# Editing a nanobody against a Clostridium phospholipase C family protein

The target is a zinc-dependent phospholipase C family protein from Clostridium.

Target sequence: MIPGTHLIISKIINEYIFKTTNFKLDYSSFAYGNIRPDIDKRYIKLQHTYEESINNIISYSYKLMKAKLSLKDFSEGLGVICHFICDYFCLQHSASYWKKNKLEHGLYELELHTKLIKLTGNRTLNIRYKCKKEENIEILIMKLRKSYNDEPVSIMRDITYSIIAGIEVSRIIIYSSKIYEEQLKLLKKR

Starting nanobody, numbered sequentially rather than by an antibody scheme: QVQLVESGGGLVQAGDSLRLSCAASGLSFSLYVMGWFRQAPGREREFVASIDLGDSTTYGTDSVKGRFAISRDNAKNTMYLQMNSLKPEDTAVYYCAAEPVVSSPGEYIYWGQGTQVTVSS

Structure prediction before any mutation:
Amino acid sequence: MIPGTHLIISKIINEYIFKTTNFKLDYSSFAYGNIRPDIDKRYIKLQHTYEESINNIISYSYKLMKAKLSLKDFSEGLGVICHFICDYFCLQHSASYWKKNKLEHGLYELELHTKLIKLTGNRTLNIRYKCKKEENIEILIMKLRKSYNDEPVSIMRDITYSIIAGIEVSRIIIYSSKIYEEQLKLLKKR
Amino acid sequence: QVQLVESGGGLVQAGDSLRLSCAASGLSFSLYVMGWFRQAPGREREFVASIDLGDSTTYGTDSVKGRFAISRDNAKNTMYLQMNSLKPEDTAVYYCAAEPVVSSPGEYIYWGQGTQVTVSS
């Protein structure tokens, strides 16, 4: 996905997460984390494919859960994880029937971005999804990728699965995090 | 290839019941809202019922809500419309449709070919 697509998706995920968990991310940091893997030399050499990065992303997720972090640092780290998770549900990561060259790849990503702008432009976009009880990120992603690969190639498939996967992974990380645990303790102290 | 195939239509008498089925292939019911629409001759297509992932149901009119019941069987990848106490005004082509859970509501992107329901007096 292009950086502009990641930014739009980051806004959608952030709004849904706040609505469903009452946990408020630092959006500026979360948005930066969603584009950082495309613009930071440290991340340029890590391929954004499932096969190359999934073990690193799982490791980062556990580190993020266990660390005592500021809201800004937690939100940025979650953004980096969401960037890779969303790329796992983009056509450039599957065996493509027509995505064998850079021009076709770029045209598809631009079309996906354009469709996403249309969906968000009238402010009627709604997510009618109830998160599953799955708490294991690797199992969740494996199940979503199985369903994703069984569906025919389409722009709406990529948009739907990338957003839902980003939401589910974010919920799991937030609910298992030290920062969320501390928030609950402060509420009980009252 | 996404395919939605309706079945169970036919000719019945007023007061009879029918059960429509929509068999889906090439999509995951976990990420789609399923719905029924109908179109009578000379009229615009109208919303009949929908069912979401939490099995929450929505109906188009009060007369439909009291007589029609939407359901689904995820194991069979099939949606149903139970139609009871049928009236001549229920005569229409009935369509099943699917929209992604991430969409503007009412933007169904997959449609079946339709099944004819005819209710005689």

All structures and outcomes here are computational predictions about the binding interface, not measurements.

## Round 1: Is L31→R + V33→G better or worse for binding?

Far worse, by prediction. In the starting binder, L31 in CDR1 nestles against the target's Y129, T160, Y161 and I164, while V33 rests on target R128. The variant has no reliable pose, perhaps because it puts a charge into a greasy patch and removes a side chain beside R128.

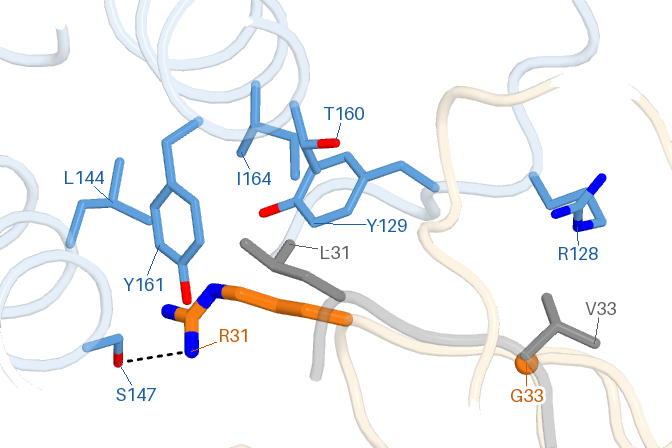
L31→R + V33→G near target R128, Y129 and Y161, with old side chains gray, new ones orange and target residues blue. Throughout, dashed lines are the polar contacts of just the one model drawn; a bond that most other predictions lack is treated as absent in the text.

## Round 2: Is V33→Y + E99→W + V102→H a gain or a loss?

Seemingly a heavy loss, with no dependable modelled complex. In the binder's CDR3, E99 forms a salt bridge with target R128, and V102 packs against target I127, T160, I163 and I164. Tryptophan cannot supply that charge, and polar histidine probably suits those isoleucines poorly.

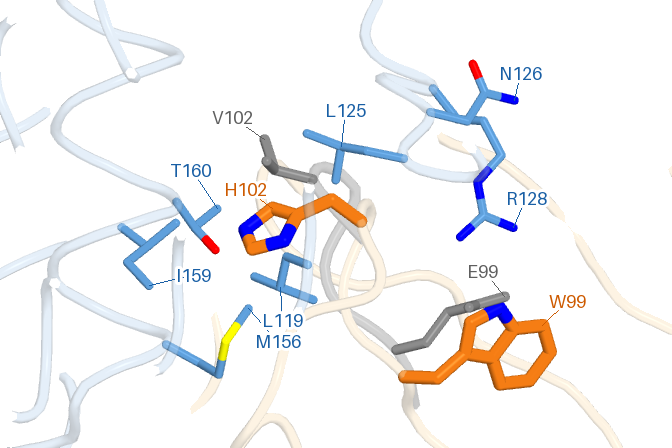
V102→H and E99→W, overlaid on the earlier pose near target R128, M156 and T160.

## Round 3: Does S30→L + P105→L + I109→L weaken or strengthen the grip?

It greatly weakens the predicted grip, leaving the pose uncertain. Binder S30 and I109 only graze the target, but P105 lies against target N126 and R128. Losing proline's rigidity may unsettle CDR3, though the three edits cannot be separated.

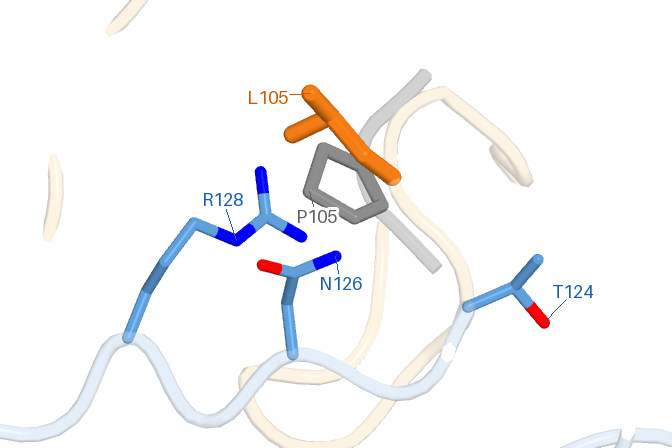
P105→L beside target T124, N126 and R128.

## Round 4: What does G26→N + Y32→L + L53→N do to affinity?

It raises predicted affinity, and this variant becomes the parent sequence. In CDR2, N53 keeps leucine's contact with target Y129, and its amide adds a hydrogen bond to the target's K130 backbone. Binder N26 remains peripheral. Binder residues 28 and 32 lose their hydrogen bonds to target E151, but binder Y110 gains one. The new bond at N53 is a plausible contributor.

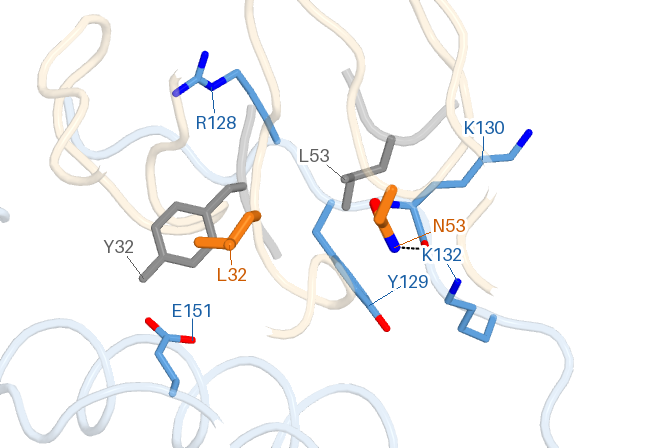
L53→N and Y32→L with target Y129, K130 and E151.

## Round 5: Does N26→G + L31→I + N53→D tighten or loosen the complex?

It loosens the modelled complex badly, and no trustworthy pose emerges. Aspartate lacks the amide that lets binder N53 donate a hydrogen bond to the target's backbone. Isoleucine stays hydrophobic but branches earlier than leucine, which may spoil the fit against target Y161 and I164.

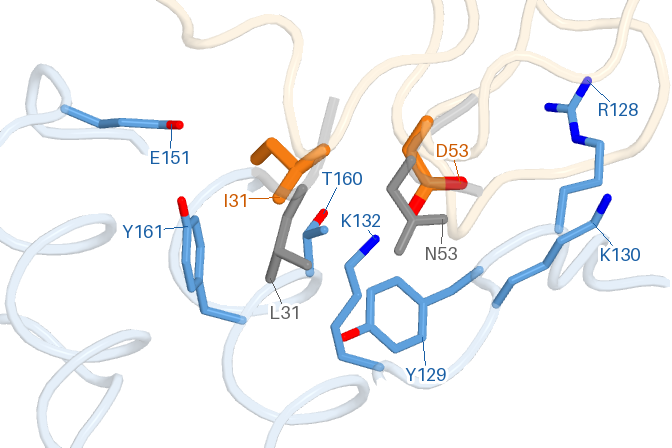
L31→I and N53→D near target Y129, K130 and Y161.

## Round 6: Does V33→E + D52→E give better affinity than the parent sequence?

No, predicted affinity is much poorer. Binder E33 gains a salt bridge to target R128, and E52 reaches far enough to pack against it, but N53 loses its bond to target K130. With binder E99 already paired to R128, the added acid may crowd like charges together.

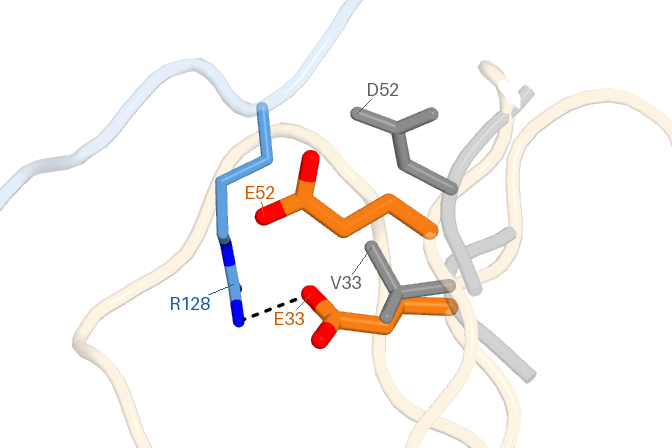
V33→E + D52→E around target R128.

## Round 7: Is L31→R + D52→S + S103→F better or worse than the parent sequence?

Much worse in the model, which cannot place the binder with confidence. Binder S103 pairs backbone to backbone with target N126 and hydrogen-bonds to R128, a polar role that phenylalanine's ring cannot fill. Arginine again replaces the hydrophobic L31, while the edited D52 had only a marginal contact.

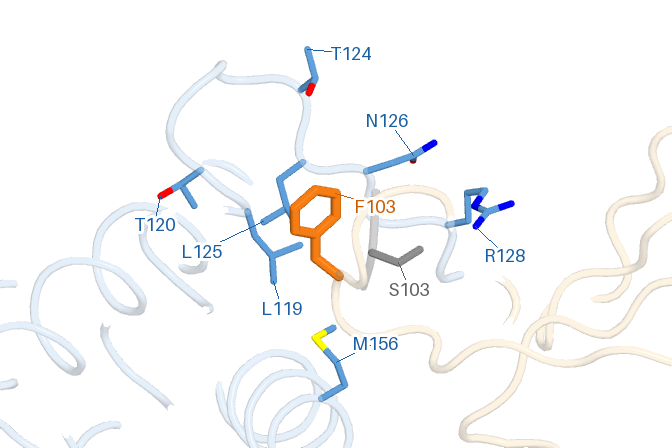
S103→F, overlaid on the earlier pose near target L125, N126 and R128.

## Round 8: Is V33→W + N53→V a gain or a loss?

Apparently a large loss, with no convincing predicted pose. Valine's side chain cannot reproduce binder N53's hydrogen bond to target K130, and tryptophan may be too bulky for V33's place against target R128.

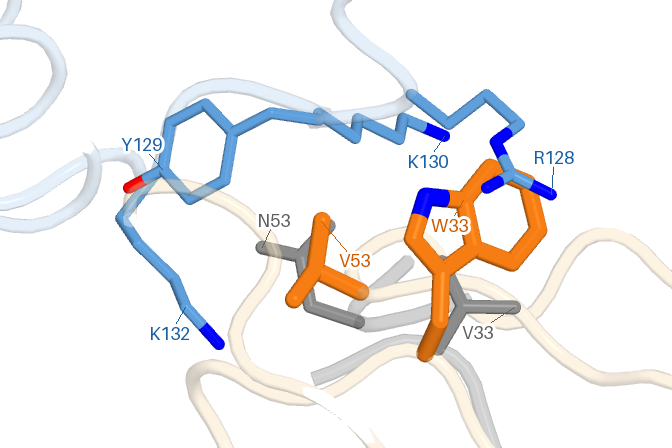
N53→V and V33→W, overlaid on the earlier pose near target R128, Y129 and K130.

## Round 9: Does S28→A + S104→L weaken or strengthen the grip?

It sharply weakens the computed grip. Binder A28 shifts from target S147 to Y161, and L104 now packs against target L119 and R123. Meanwhile, binder L31, P100 and V102 lose touch with target T160, M156 and I127, respectively. The new packing at the edge seems to come at the center's expense.

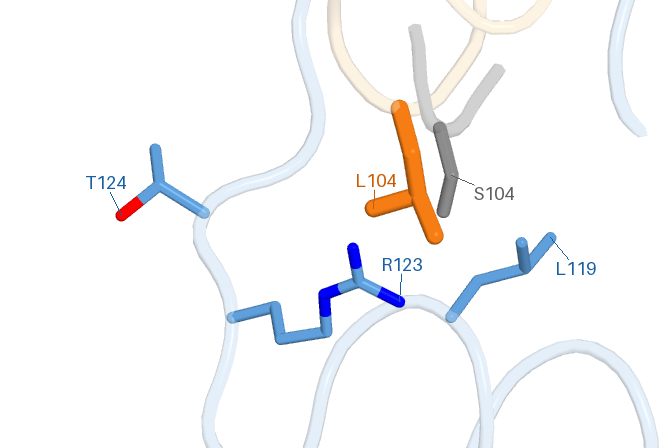
S104→L with target L119, R123 and T124.

## Round 10: What does S28→G + D52→E do to affinity?

It raises expected affinity, making this the new parent sequence. Binder G28 trades packing on target S147 for a backbone hydrogen bond to E151, perhaps helped by glycine's flexibility. E52, one carbon longer than aspartate, packs on target R128, while binder E99 retains only its salt bridge there. D52→E also appeared in round 6, which points suspicion for that loss toward V33→E or the combination.

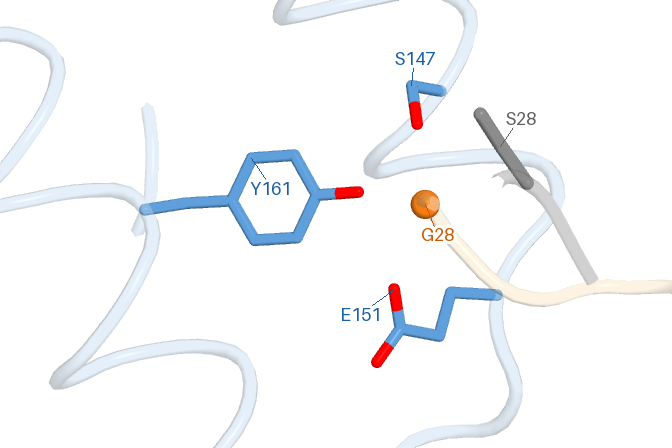
S28→G with target S147, E151 and Y161.

## Round 11: Does L31→F + S103→R tighten or loosen the complex?

It loosens the modelled complex so much that the pose is unresolved. Phenylalanine may fit poorly where binder L31 meets target Y129 and Y161. Arginine at binder position 103 would put a positive charge beside target R128, where serine made a hydrogen bond.

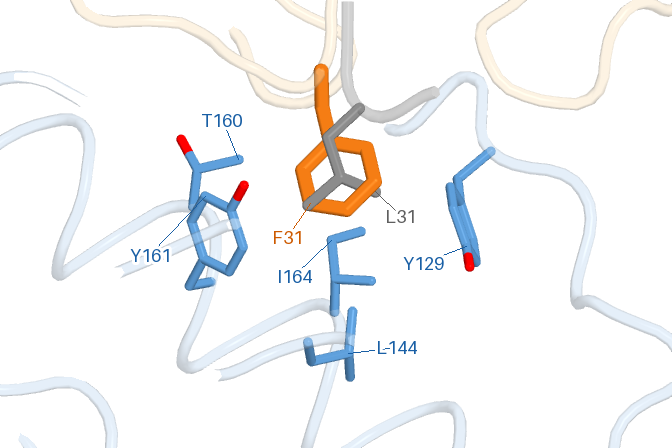
L31→F among target Y129, T160, Y161 and I164.

## Round 12: Does L31→W + G54→Y improve on the parent sequence's affinity?

No, computed affinity is far poorer. Binder W31 reaches target L144 but gives up T160, while Y54 packs against target K130 and binder D55 forms a salt bridge with it. Binder L27, E52 and V102 lose their packing on target E151, R128 and I164, respectively, suggesting that the larger rings displace their neighbors.

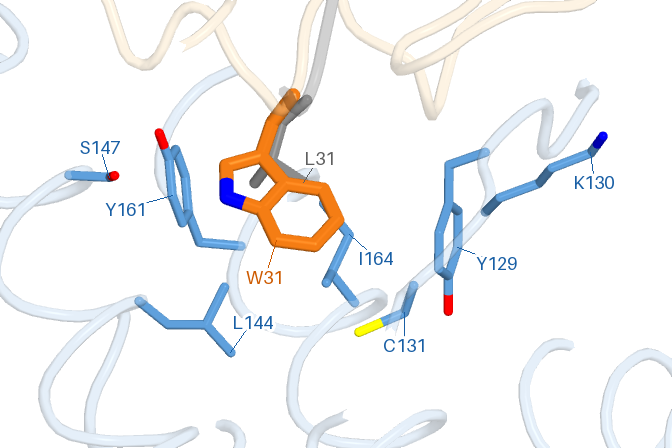
L31→W with target Y129, L144, Y161 and I164.

## Round 13: Is V33→Q + E99→N better or worse for binding?

Far worse, by prediction, and without a credible pose. Both binder positions face target R128. Neutral asparagine cannot keep E99's salt bridge, and glutamine replaces valine's compact hydrophobic contact with a longer polar chain. Either could be responsible.

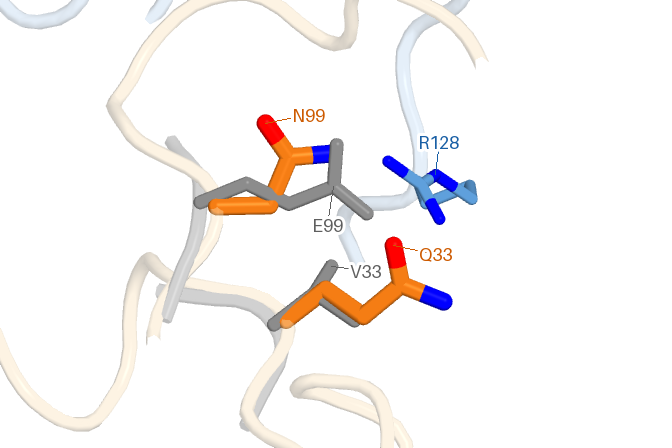
V33→Q + E99→N, overlaid on the earlier pose at target R128.

## Round 14: Is L27→V + L31→T + V101→T a gain or a loss?

Seemingly a severe loss, as the model finds no settled arrangement. Binder V101 pairs its backbone with target R128 and packs on R128, Y129 and I164. Threonines at 31 and 101 bring hydroxyls into a largely hydrophobic patch, a likely cost, while valine shortens binder L27's reach toward target E151.

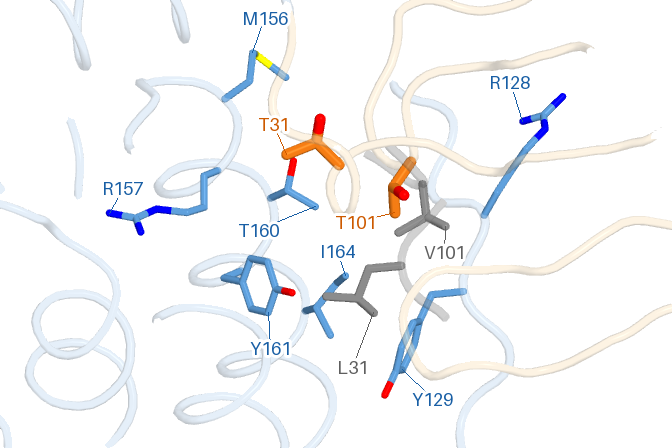
V101→T and L31→T near target Y129, Y161 and I164.

## Round 15: Does N26→Y + L32→Y weaken or strengthen the grip?

It strengthens the predicted grip, and both edits join the parent sequence. Binder L32 had no consistent contact, whereas the restored tyrosine packs against target E151 and hydrogen-bonds to it. Y26, like asparagine, only brushes target D150, E151 and P152. Binder V2 now packs on P152 and G28's backbone bonds to target Y161, though V102 leaves target I127. The contacts suggest Y32 matters more, but neither edit is tested alone.

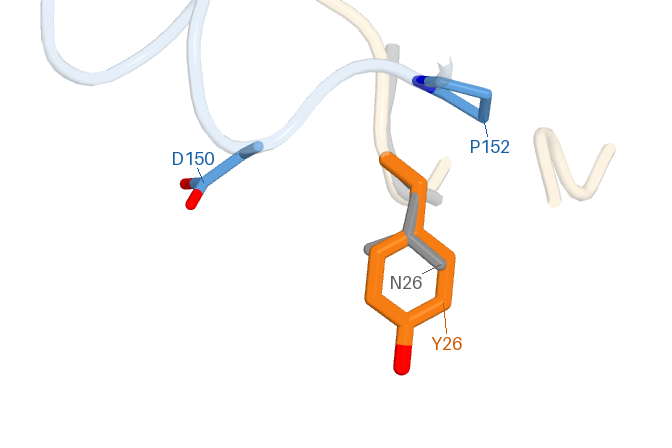
N26→Y beside target D150 and P152.

## Round 16: What does V33→E + E99→D do to affinity?

It lowers predicted affinity. Both new acids form salt bridges with target R128, but valine's packing there disappears. Binder P100 and S103 gain backbone bonds to R128, while S103 and P105 lose their hold on target N126. As in round 6, an extra salt bridge does not appear to repay the disturbance around it.

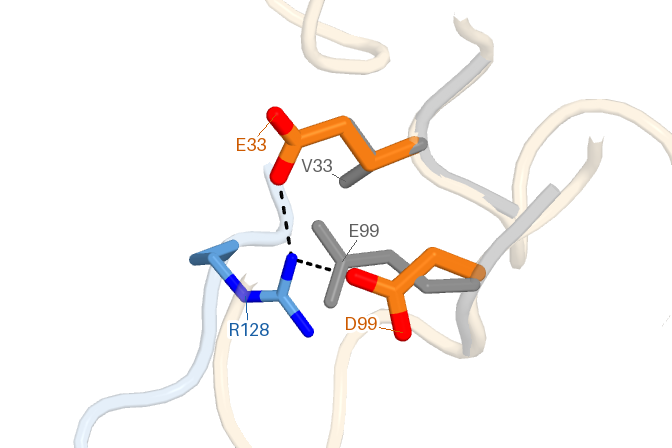
V33→E + E99→D around target R128.

## Round 17: Does L31→P + N53→G tighten or loosen the complex?

It loosens the modelled complex. Binder P31 keeps target Y161 and I164 but loses T160, and G53 gives up both the packing on target Y129 and K130 and the hydrogen bond. CDR3 gains contacts with target R128, yet binder G28 loses both its backbone bonds. The smaller residues probably leave too little holding CDR1 and CDR2 in place.

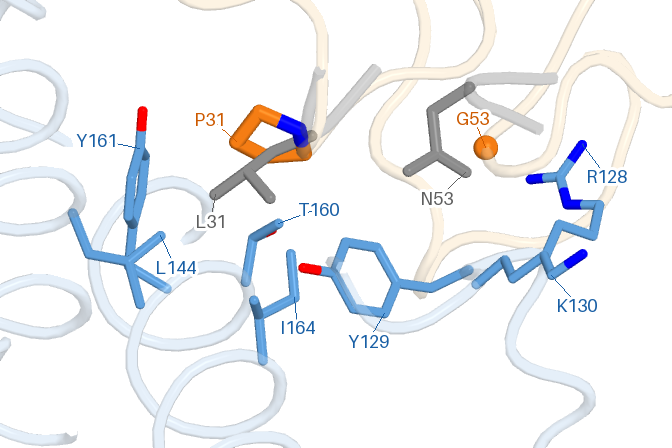
L31→P + N53→G near target Y129, K130 and Y161.

## What this target wants from a binder

The best design comes from round 15. It carries G26→Y + S28→G + D52→E + L53→N relative to the start, and has a confidently modelled interface and far better predicted binding.

Final sequence: QVQLVESGGGLVQAGDSLRLSCAASYLGFSLYVMGWFRQAPGREREFVASIENGDSTTYGTDSVKGRFAISRDNAKNTMYLQMNSLKPEDTAVYYCAAEPVVSSPGEYIYWGQGTQVTVSS

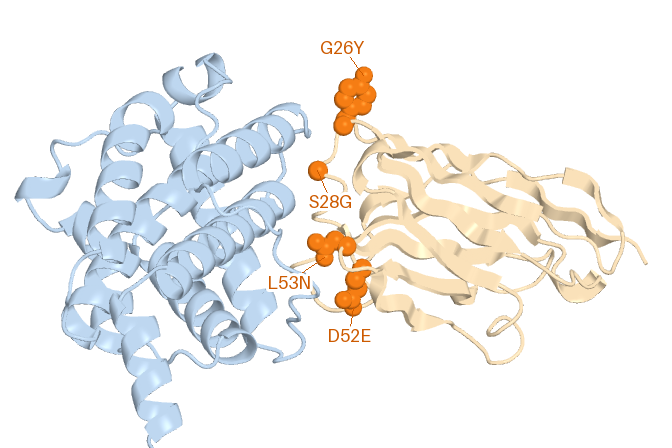
The whole final complex, with the target pale blue, the binder pale orange and side chains that differ from the start as orange spheres.

The predictions favor a center of modest hydrophobic side chains: binder L31, P100, V101 and V102 against the patch formed by target Y129, M156, T160, Y161, I163 and I164. Every variant replacing L31 fares worse, though each carries other edits too.

Around target R128, they favor binder E99 for the salt bridge, V33, E52 and P105 for packing, and a small polar S103, whose backbone joins V101's in pairing with the target loop. At the rim, they favor hydrogen bonds: binder N53 to target K130's backbone, Y32 to E151, G28's backbone to E151 and Y161, S30 to K132, and S104 to T124.

The models argue against charge or large rings in the hydrophobic patch, bulk at binder positions 33 and 103, removing the acid at 99, and adding another at 33. New contacts seem worth having only when the central packing survives.